# Reading a nanobody interface with an archaeal RNA-binding protein

Our target was an RNA-binding protein from a Thermoprotei archaeon, or possibly one domain of it. The binding site was a largely helical surface, rich in lysines, with nonpolar side chains among the charges.

Target sequence: MPKISKLWAEIEATVRIGKKGLSENIINEIKNQLKSRGVVKIKVLRNYAEATPNFDRFRFAEEIAEKTESVLLGVRGRCILLAEKKYALKLKPKSRKRRRR

Starting nanobody: EVQLVESGGGLVQAGGSLGLSCSASGLTFSSYNTGWYRQAPGKQREFVARIERDGDTDYADTVKGRFTISRDNAKNTVYLQMNSLKPEDTAVYYCSSASIFGPPYWGQGTLVTVSS

Structure prediction before any mutation:
Amino acid sequence: MPKISKLWAEIEATVRIGKKGLSENIINEIKNQLKSRGVVKIKVLRNYAEATPNFDRFRFAEEIAEKTESVLLGVRGRCILLAEKKYALKLKPKSRKRRRR
Amino acid sequence: EVQLVESGGGLVQAGGSLGLSCSASGLTFSSYNTGWYRQAPGKQREFVARIERDGDTDYADTVKGRFTISRDNAKNTVYLQMNSLKPEDTAVYYCSSASIFGPPYWGQGTLVTVSS
């Protein structure tokens, strides 16, 4: 199983979230990519993040993980890495034990 | 060049059974996760079943207990046995294979119609 650092380096962002936000179509696409690949990298476009008052990329990432029933592997800049729950169990954890996100 | 070809679709009465096949050239199914997806008219494509490289399987809740995915490595073919079919199972069924790092490959689809 590849390490999380390799996933960050090698997986392309194949889902982009723009002005329309987290639509049902985007949620369904994320779920399908999780089923086919086990992981998905999502890019939150600047036009959404900067237009949203008090945008919190970590809370947004947790919302996406909840709605897609997946595991949040991490957030780097405006990119979010999610894994299917079954797949995430096979990865070595790089846990962060901070309460602030 | 990678090609996935689905077969076995057709018309079947509700309560009936139908077996789908997916054959591959240019990839070896035992090295990929392979699954079935379906798309009904006016709806989004949805997951049906998956068989992983190690042989582990997963199913959508709507088909559990009725559908069985399997793989024959010698024939390089993945199957979907569909039992107790319902009109709601009517869709174009697509075979798809993926690794973690590349985009998935897709077949052209096979139509399954379940009449009431």
């Amino acid at each position: 199983m590849p390490k999380i650092s390799k996933l960050w380096a090698e997986i392309e962002a194949t889902v982009r979230i723009g002005k329309k936000g987290l639509s049902e179509n985007i949620i369904n696409e994320i779920k399908n990519q999780l089923k086919s690949r086990g992981v998905v990298k999502i890019k939150v476009l600047r036009n959404y993040a900067e237009a949203t008052p008090n945008f919190d990329r970590f809370r947004f990432a947790e919302e996406i993980a909840e709605k897609t029933e997946s595991v949040l592997l991490g957030v780097r800049g405006r990119c979010i890495l999610l894994a299917e729950k079954k797949y995430a169990l096979k990865l070595k954890p790089k846990s962060r034990k901070r309460r602030r996100r | 060049e990678v090609q996935l070809v689905e077969s076995g679709g057709g018309l079947v009465q509700a309560g009936g059974s139908l077996g789908l096949s997916c054959s591959a050239s240019g990839l070896t199914f035992s090295s990929y996760n392979t699954g079935w997806y379906r798309q009904a008219p006016g709806k989004q494509r949805e997951f049906v079943a998956r068989i992983e490289r190690d042989g582990d399987t997963d199913y959508a809740d709507t088909v559990k207990g009725r559908f069985t995915i399997s793989r024959d490595n010698a024939k390089n073919t993945v199957y979907l046995q569909m039992n107790s079919l319902k009109p709601e199972d009517t869709a174009v069924y697509y075979c798809s294979s993926a690794s973690i790092f590349g985009p998935p490959y897709w077949g052209q689809g096979t139509l399954v119609t379940v009449s009431s």

All structures and outcomes here were computed, with no affinity measurements behind them. Residues are numbered sequentially along each chain, without an antibody numbering scheme.

In the starting model, the nanobody's framework met the target's Asn25, Asn28, Asn32, Lys35 and Ser36. CDR2 formed salt bridges with the target's Lys35, Glu84, Lys86 and Lys90, while CDR3 ran past its Arg37 toward its N-terminal region. A script made swaps in the nanobody, and each variant was compared with the parent, the best design up to that point.

## 1. Asn33 to Tyr, Asp56 to Glu, Ile100 to Leu, Gly102 to Leu

With these four swaps, predicted affinity fell sharply. In the parent, Asp56 paired with the target's Lys86, Ile100 rested against its Pro2 and Tyr87, and the Gly102 backbone hydrogen-bonded to its Arg37. Asn33 only grazed the target's Ser36. Added bulk may have crowded the interface, but the variant could not be placed reliably, and no single swap could be blamed.

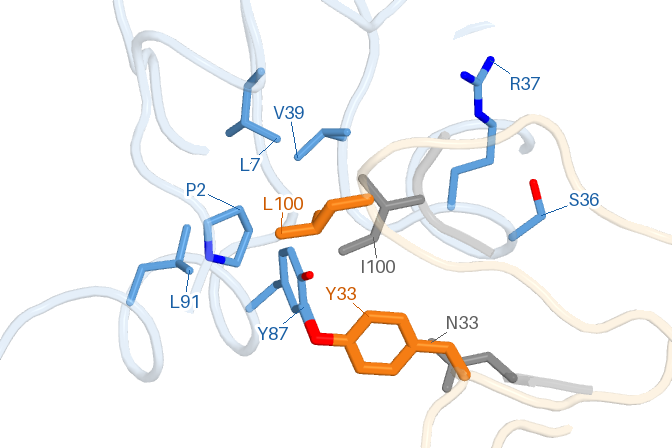
Ile100 to Leu and Asn33 to Tyr near the target's Ser36, Arg37 and Tyr87, with old side chains gray, new ones orange and target residues blue. Here and below, any dashes link polar atoms that lie close in one sampled model; the text follows the consensus of the predictions, so the two can differ.

## 2. Arg50 to Asn, Glu52 to Leu, Asp56 to Ser, Phe101 to Leu

This variant was far inferior by the score. It removed the charges that had paired CDR2 with the target's Glu84, Lys86 and Lys90. It also took away the Phe101 ring, which had nestled among the target's Pro2, Lys6, Leu7, Glu10 and Ile11. Either loss could have mattered, and no dependable pose emerged to separate them.

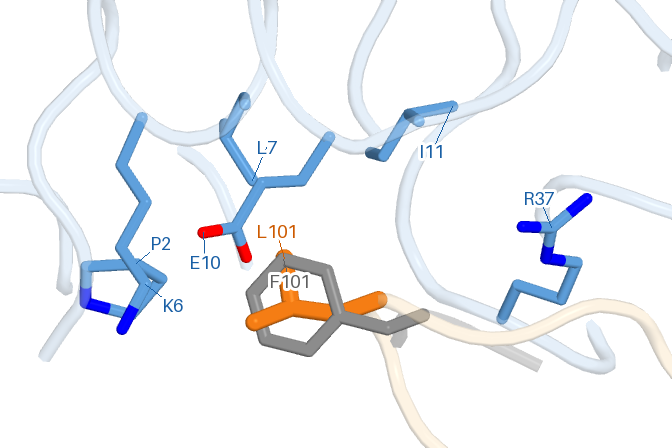
Phe101 to Leu beside the target's Pro2, Leu7 and Ile11.

## 3. Phe101 to Tyr

This single swap was predicted to be harmful. Tyrosine adds only a hydroxyl, yet the binding geometry became uncertain. The target's patch around Pro2, Leu7 and Ile11 may have offered that polar group neither room nor a partner. The starting design remained the parent.

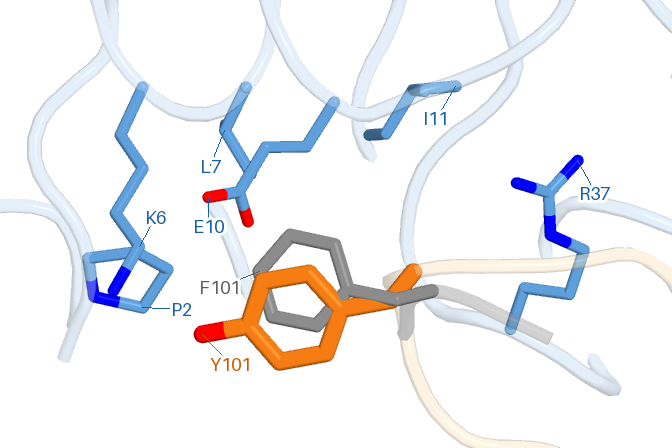
Phe101 to Tyr among the target's Pro2, Lys6, Leu7, Glu10 and Ile11.

## 4. Pro104 to Tyr

Predicted affinity rose with this CDR3 swap. Proline had only brushed the target's Ser36, whereas tyrosine lay against its Gln33, Ser36 and Arg37 and hydrogen-bonded to Arg37. The nanobody's Tyr37 and Ser99 also gained hydrogen bonds, although its Ala98 lost a contact. A large ring with a polar tip plausibly suited this polar edge, and the variant became the parent.

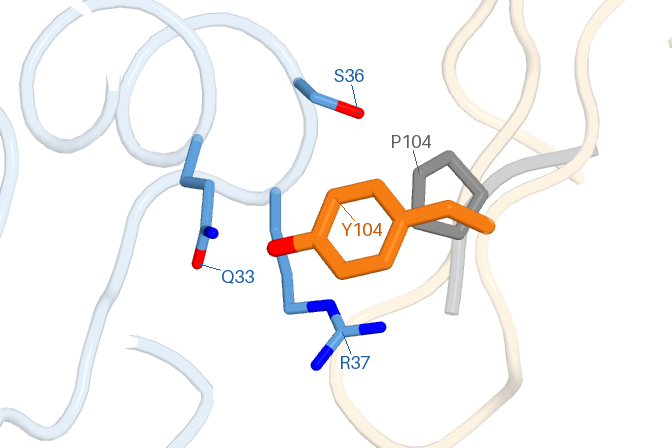
Pro104 to Tyr beside the target's Gln33, Ser36 and Arg37.

## 5. Thr57 to Trp, Ile100 to Val, Phe101 to Tyr, Tyr104 to Ser

The combination was inferior by the score. Val100 no longer reached the target's Pro2, and Tyr101 kept only Glu10 and Ile11 from the ring's former surroundings. Ser104 preserved the hydrogen bond to the target's Arg37 without the packing, and Trp57 stayed peripheral. Thinner packing along CDR3 was a likely explanation.

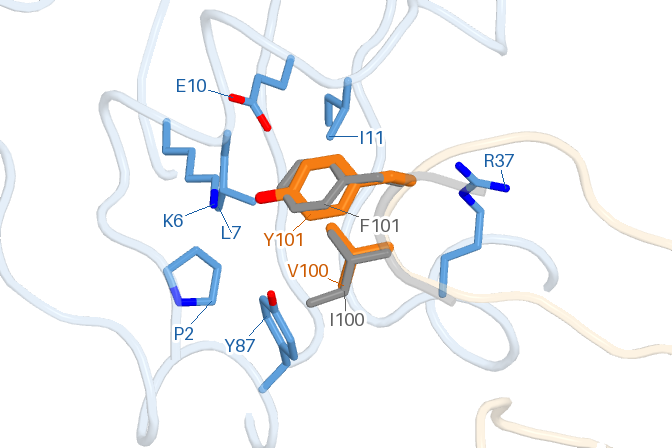
Phe101 to Tyr and Ile100 to Val near the target's Pro2, Glu10, Ile11 and Tyr87.

## 6. Thr57 to Ile, Ser99 to Thr, Ile100 to Glu, Tyr104 to Ala

Here predicted affinity rose substantially. Glu100 gave up isoleucine's contacts with the target's Pro2, Ile11 and Arg37, but lay along Leu7, Val39 and Tyr87 and hydrogen-bonded to Tyr87. Glutamate can do both jobs, having a short hydrocarbon stem and a carboxylate tip. Elsewhere, the nanobody's Asp54 gained a salt bridge to the target's Lys90, while Glu52 lost its bridge to Lys86.

Thr99 kept the backbone bond to the target's Arg37, and Ile57 remained marginal. Ala104 shed nearly all of tyrosine's contacts, so these were evidently dispensable in this combination. Credit belonged to the set, and all four swaps were carried forward.

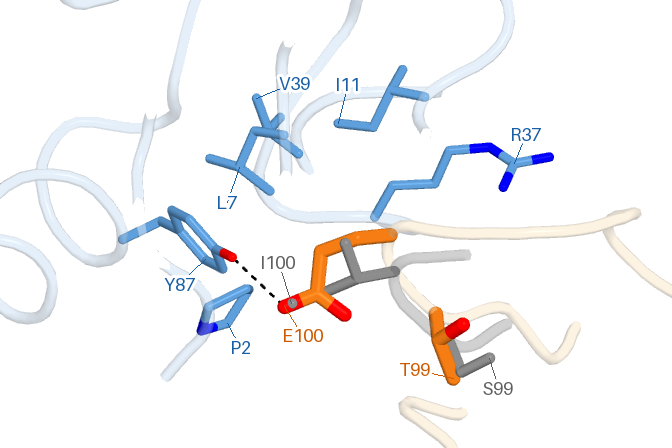
Ile100 to Glu and Ser99 to Thr near the target's Leu7, Arg37, Val39 and Tyr87.

## 7. Phe101 to Asn

This swap was predicted to be very harmful. A small polar amide replaced the ring that had covered the target's Pro2, Leu7 and Ile11, and the complex could no longer be modelled with confidence. Losing that nonpolar cover was the probable cause.

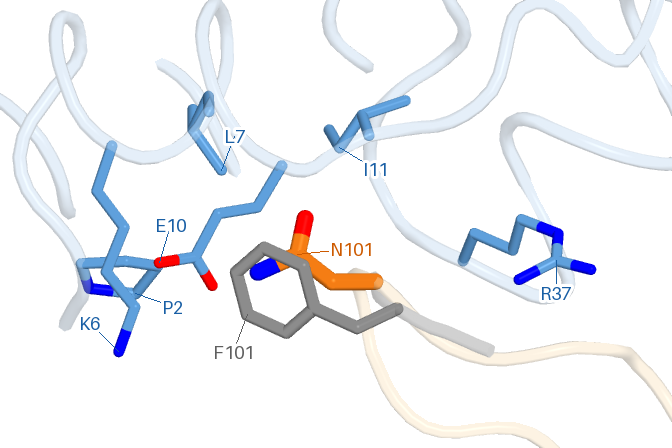
Phe101 to Asn, laid onto the parent's pose, near the target's Pro2, Leu7 and Ile11.

## 8. Asn33 to Asp, Asp58 to Glu, Gly102 to Leu

Predicted affinity fell steeply, and no trustworthy pose was found. Asp58 had paired with the target's Lys35 while sitting near its Glu84, so a longer acid might have met more repulsion. Leucine might also have disturbed the backbone bond from position 102 to the target's Arg37, since glycine fits where other residues cannot. Neither idea, nor the new charge at 33, was tested separately.

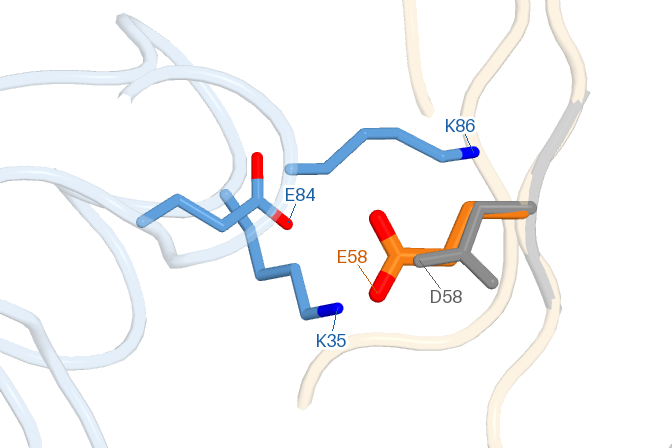
Asp58 to Glu, laid onto the parent's pose, near the target's Lys35, Glu84 and Lys86.

## 9. Asp54 to Ala, Thr99 to Gln, Glu100 to Gly, Ala104 to Val

By the score, this variant was greatly inferior. It deleted the acid that paired with the target's Lys90 and the side chain that bonded to its Tyr87, while enlarging two residues beside its Arg37. Those losses could account for the result, though the pose was too uncertain to say.

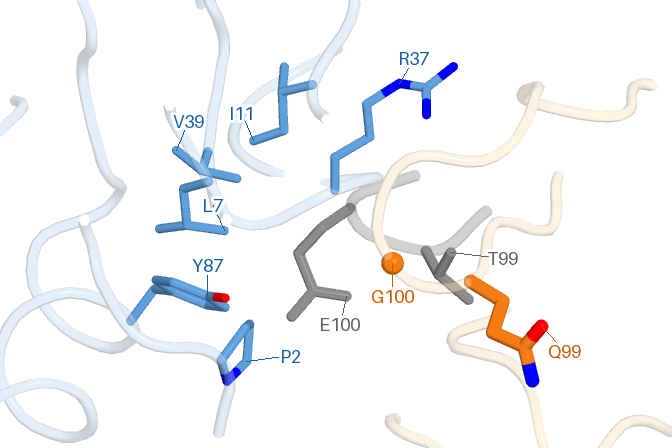
Glu100 to Gly and Thr99 to Gln, laid onto the parent's pose, near the target's Arg37, Val39 and Tyr87.

## 10. Glu100 to Met

Methionine was predicted to be harmful. It kept contact with the target's Leu7, Val39 and Tyr87, and added Pro2 and a backbone bond to Arg37. However, the hydrogen bond to Tyr87 disappeared, as did the CDR2 salt bridges to the target's Lys90, although Glu52 regained Lys86. Extra packing apparently did not make up for the carboxylate.

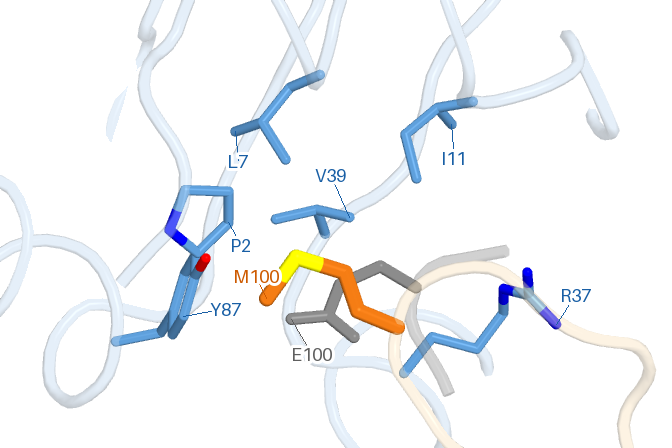
Glu100 to Met beside the target's Pro2, Leu7, Val39 and Tyr87.

## 11. Arg50 to Ser, Glu100 to Asp, Pro103 to Ile

These swaps brought a large fall in predicted affinity. Arg50 had bonded to the backbone of the target's Lys35 and paired with its Glu84, despite the positive charges nearby, and serine offered neither the reach nor the charge. Asp100 shortened the side chain facing the target's Tyr87, and Ile103 removed a proline's restraint on the loop. With no convincing pose, their shares stayed unknown.

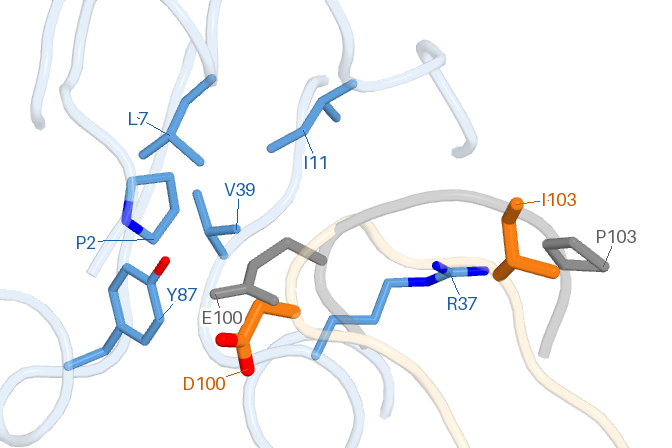
Glu100 to Asp and Pro103 to Ile, laid onto the parent's pose, near the target's Arg37 and Tyr87.

## 12. Phe29 to Leu, Glu52 to Leu, Arg53 to Thr

This trio was predicted to be helpful. Positions 29 and 53 had no lasting target contact before or after, and Leu52 gave up a salt bridge to the target's Lys90, so the direct contacts did not explain the gain.

The neighbors shifted, though. The nanobody's Asn33 bonded to the backbone of the target's Ser36 as its Tyr37 let go, Arg50 settled against the target's Lys35, and Asp58 switched from Lys35 to Lys86. Glu100 now touched the target's Ile11 rather than Leu7. This variant became the parent.

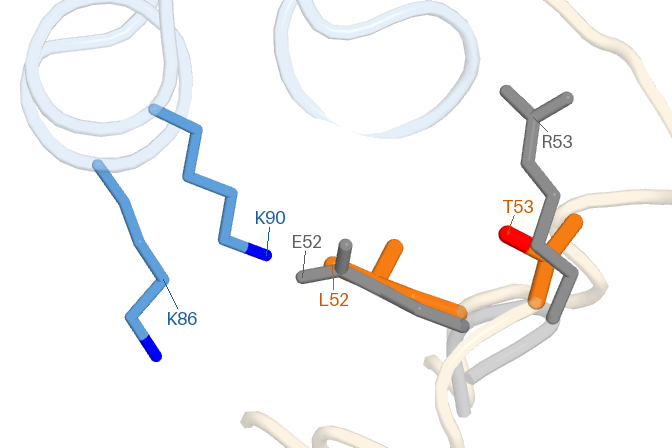
Glu52 to Leu and Arg53 to Thr, shown with the target's Lys86 and Lys90.

## 13. Phe101 to Ser

Predicted affinity fell. Serine kept a contact with the target's Ile11 and gained a backbone bond to its Arg37, but left Pro2, Lys6, Leu7 and Glu10 behind. The nanobody's Asp58 also returned to the target's Lys35. A new hydrogen bond seemed poor compensation for the ring's broad packing.

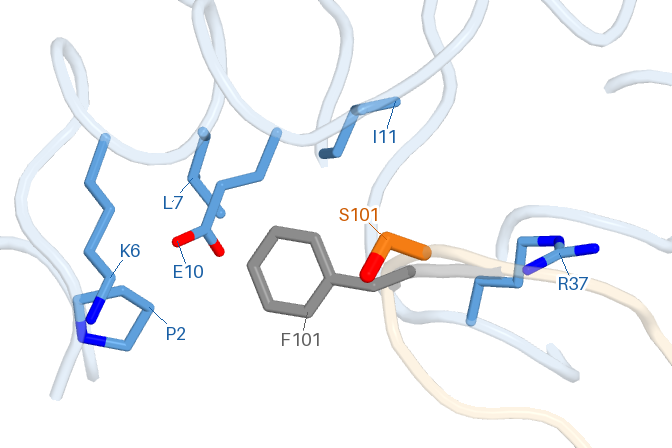
Phe101 to Ser near the target's Pro2, Leu7, Ile11 and Arg37.

## 14. Ala98 to Val

Valine was markedly inferior by the score. It touched the target's Arg37 as well as Ser36, which alanine had already reached. Meanwhile the nanobody's Arg50 lost its packing against the target's Lys35, and Asp58 traded Lys86 for Lys35. The added bulk may have nudged the partners out of alignment, so more contact need not mean a better fit.

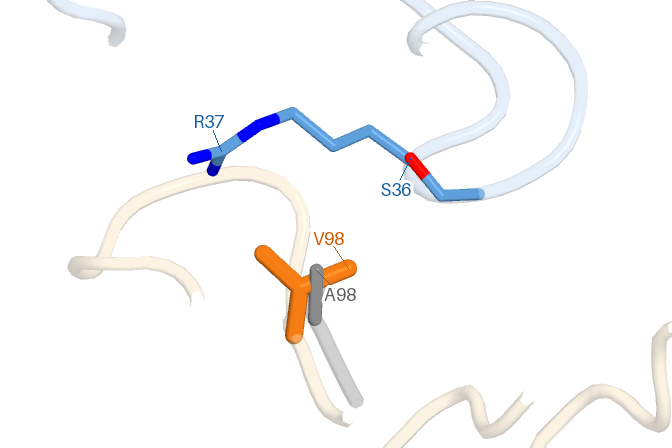
Ala98 to Val against the target's Ser36 and Arg37.

## 15. Asn33 to Arg, Glu100 to Ala, Pro103 to Thr

The set was predicted to be harmful. Arg33 made extensive contacts, bonding to the backbone of the target's Lys35 and Ser36 and pairing with its Glu84. Ala100, however, lost the target's Ile11, Val39 and Tyr87, making only a backbone bond with Arg37. Thr103 stayed marginal. The loss at 100 may have outweighed any gain at 33.

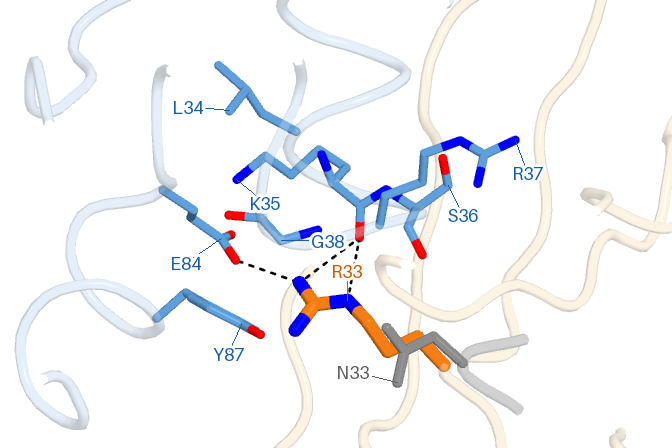
Asn33 to Arg beside the target's Lys35, Ser36, Arg37 and Glu84.

## 16. Asp58 to Glu, Ala98 to Leu, Phe101 to Leu

A steep fall in predicted affinity followed, and the placement was unreliable. The swaps lengthened the acid paired with the target's Lys86, added bulk against its Ser36, and removed the ring beside its Leu7 and Ile11. Earlier single swaps made positions 98 and 101 plausible suspects, without clearing 58.

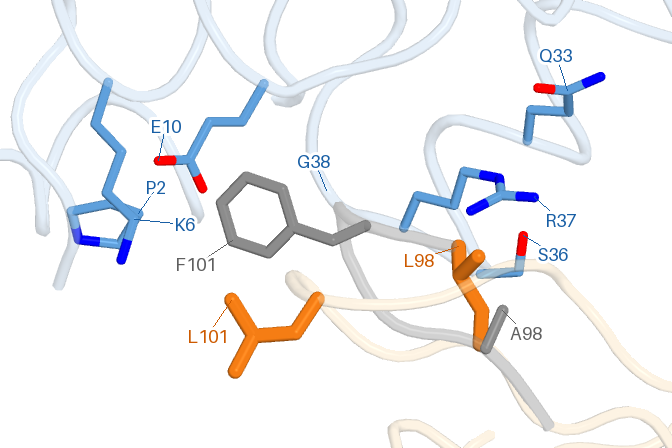
Phe101 to Leu and Ala98 to Leu, laid onto the parent's pose, near the target's Pro2, Glu10, Ser36 and Arg37.

## 17. Asn33 to Thr, Leu52 to Gln, Glu100 to Asp

This variant proved far inferior by the score. Asp100 still hydrogen-bonded to the target's Tyr87 but no longer reached its Ile11 or Val39. Thr33 lost the bond to the target's Ser36, Gln52 found no stable partner, and the nanobody's Thr99 lost its backbone bond to Arg37. Keeping the Tyr87 bond was not enough amid these losses.

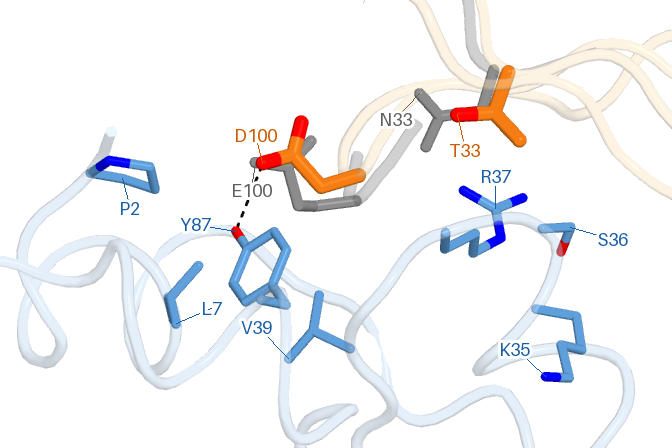
Glu100 to Asp and Asn33 to Thr near the target's Ser36, Val39 and Tyr87.

## 18. Ala98 to Leu

Leucine alone was predicted to be severely harmful. Alanine had sat against the target's Ser36, and the larger residue left no well-defined pose. Together with valine's result, this suggested room for only a small side chain.

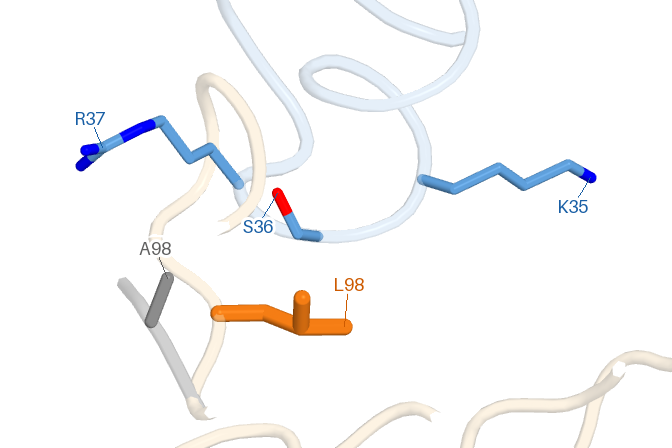
Ala98 to Leu, laid onto the parent's pose, near the target's Lys35, Ser36 and Arg37.

## 19. Glu100 to Ile

Restoring the starting residue made predicted affinity fall sharply. Isoleucine touched the target's Pro2, Ile11 and Tyr87 and made a backbone bond to Arg37, but lost Val39 and the hydrogen bond to Tyr87. This isolated swap supported glutamate as a real contributor in the models, probably by combining reach with a polar tip.

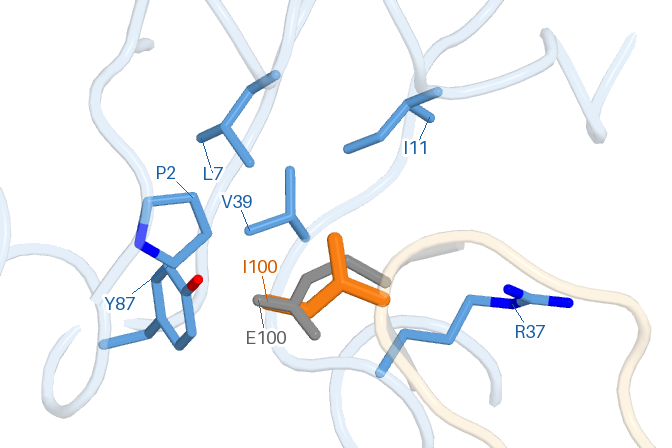
Glu100 to Ile beside the target's Pro2, Ile11, Val39 and Tyr87.

## What this target wants from a binder

The best design was variant 12, which had a confidently modelled interface and was far superior to the start by the score. It carried Leu29, Leu52, Thr53, Ile57, Thr99, Glu100 and Ala104.

Final nanobody: EVQLVESGGGLVQAGGSLGLSCSASGLTLSSYNTGWYRQAPGKQREFVARILTDGDIDYADTVKGRFTISRDNAKNTVYLQMNSLKPEDTAVYYCSSATEFGPAYWGQGTLVTVSS

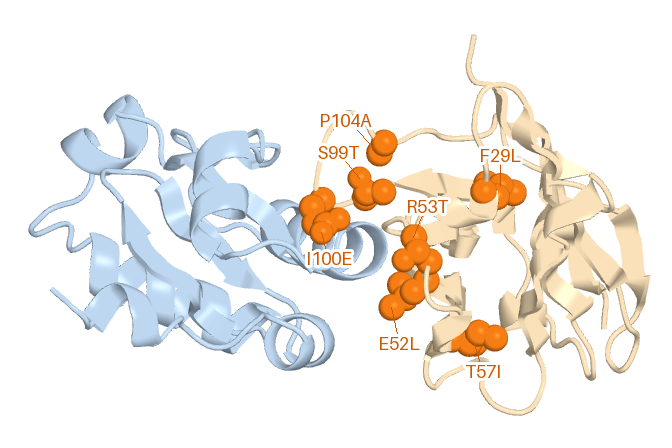
The final complex, with the target pale blue, the nanobody pale orange and side chains that differ from the start as orange spheres.

The predictions spoke most clearly about CDR3. They favored phenylalanine at 101, covering the target's Pro2, Leu7 and Ile11, and glutamate at 100, lying along its Val39 and bonding to its Tyr87. At 98 they favored alanine, close against the target's Ser36. The nanobody's Thr99 and Gly102 held the target's Arg37 through backbone bonds, while position 104 accepted either tyrosine or, with other swaps, alanine.

Around that core, the favored model paired the nanobody's Asp54 with the target's Lys90, Asp56 and Asp58 with Lys86, and Arg50 with Glu84. The nanobody's Asn33 bonded to the target's Ser36, and framework residues Tyr37, Gln44, Arg45 and Phe47 held the target helix from Asn25 to Lys35. None of these was tested alone, so their individual worth was less certain, and the acid at 52 could be given up in combination.

The predictions argued against bulk at 98, against polar replacements at 101, even tyrosine, and against purely nonpolar side chains at 100. More tentatively, since these swaps came only in groups, they disfavored shortening Glu100, enlarging Gly102 or removing Arg50.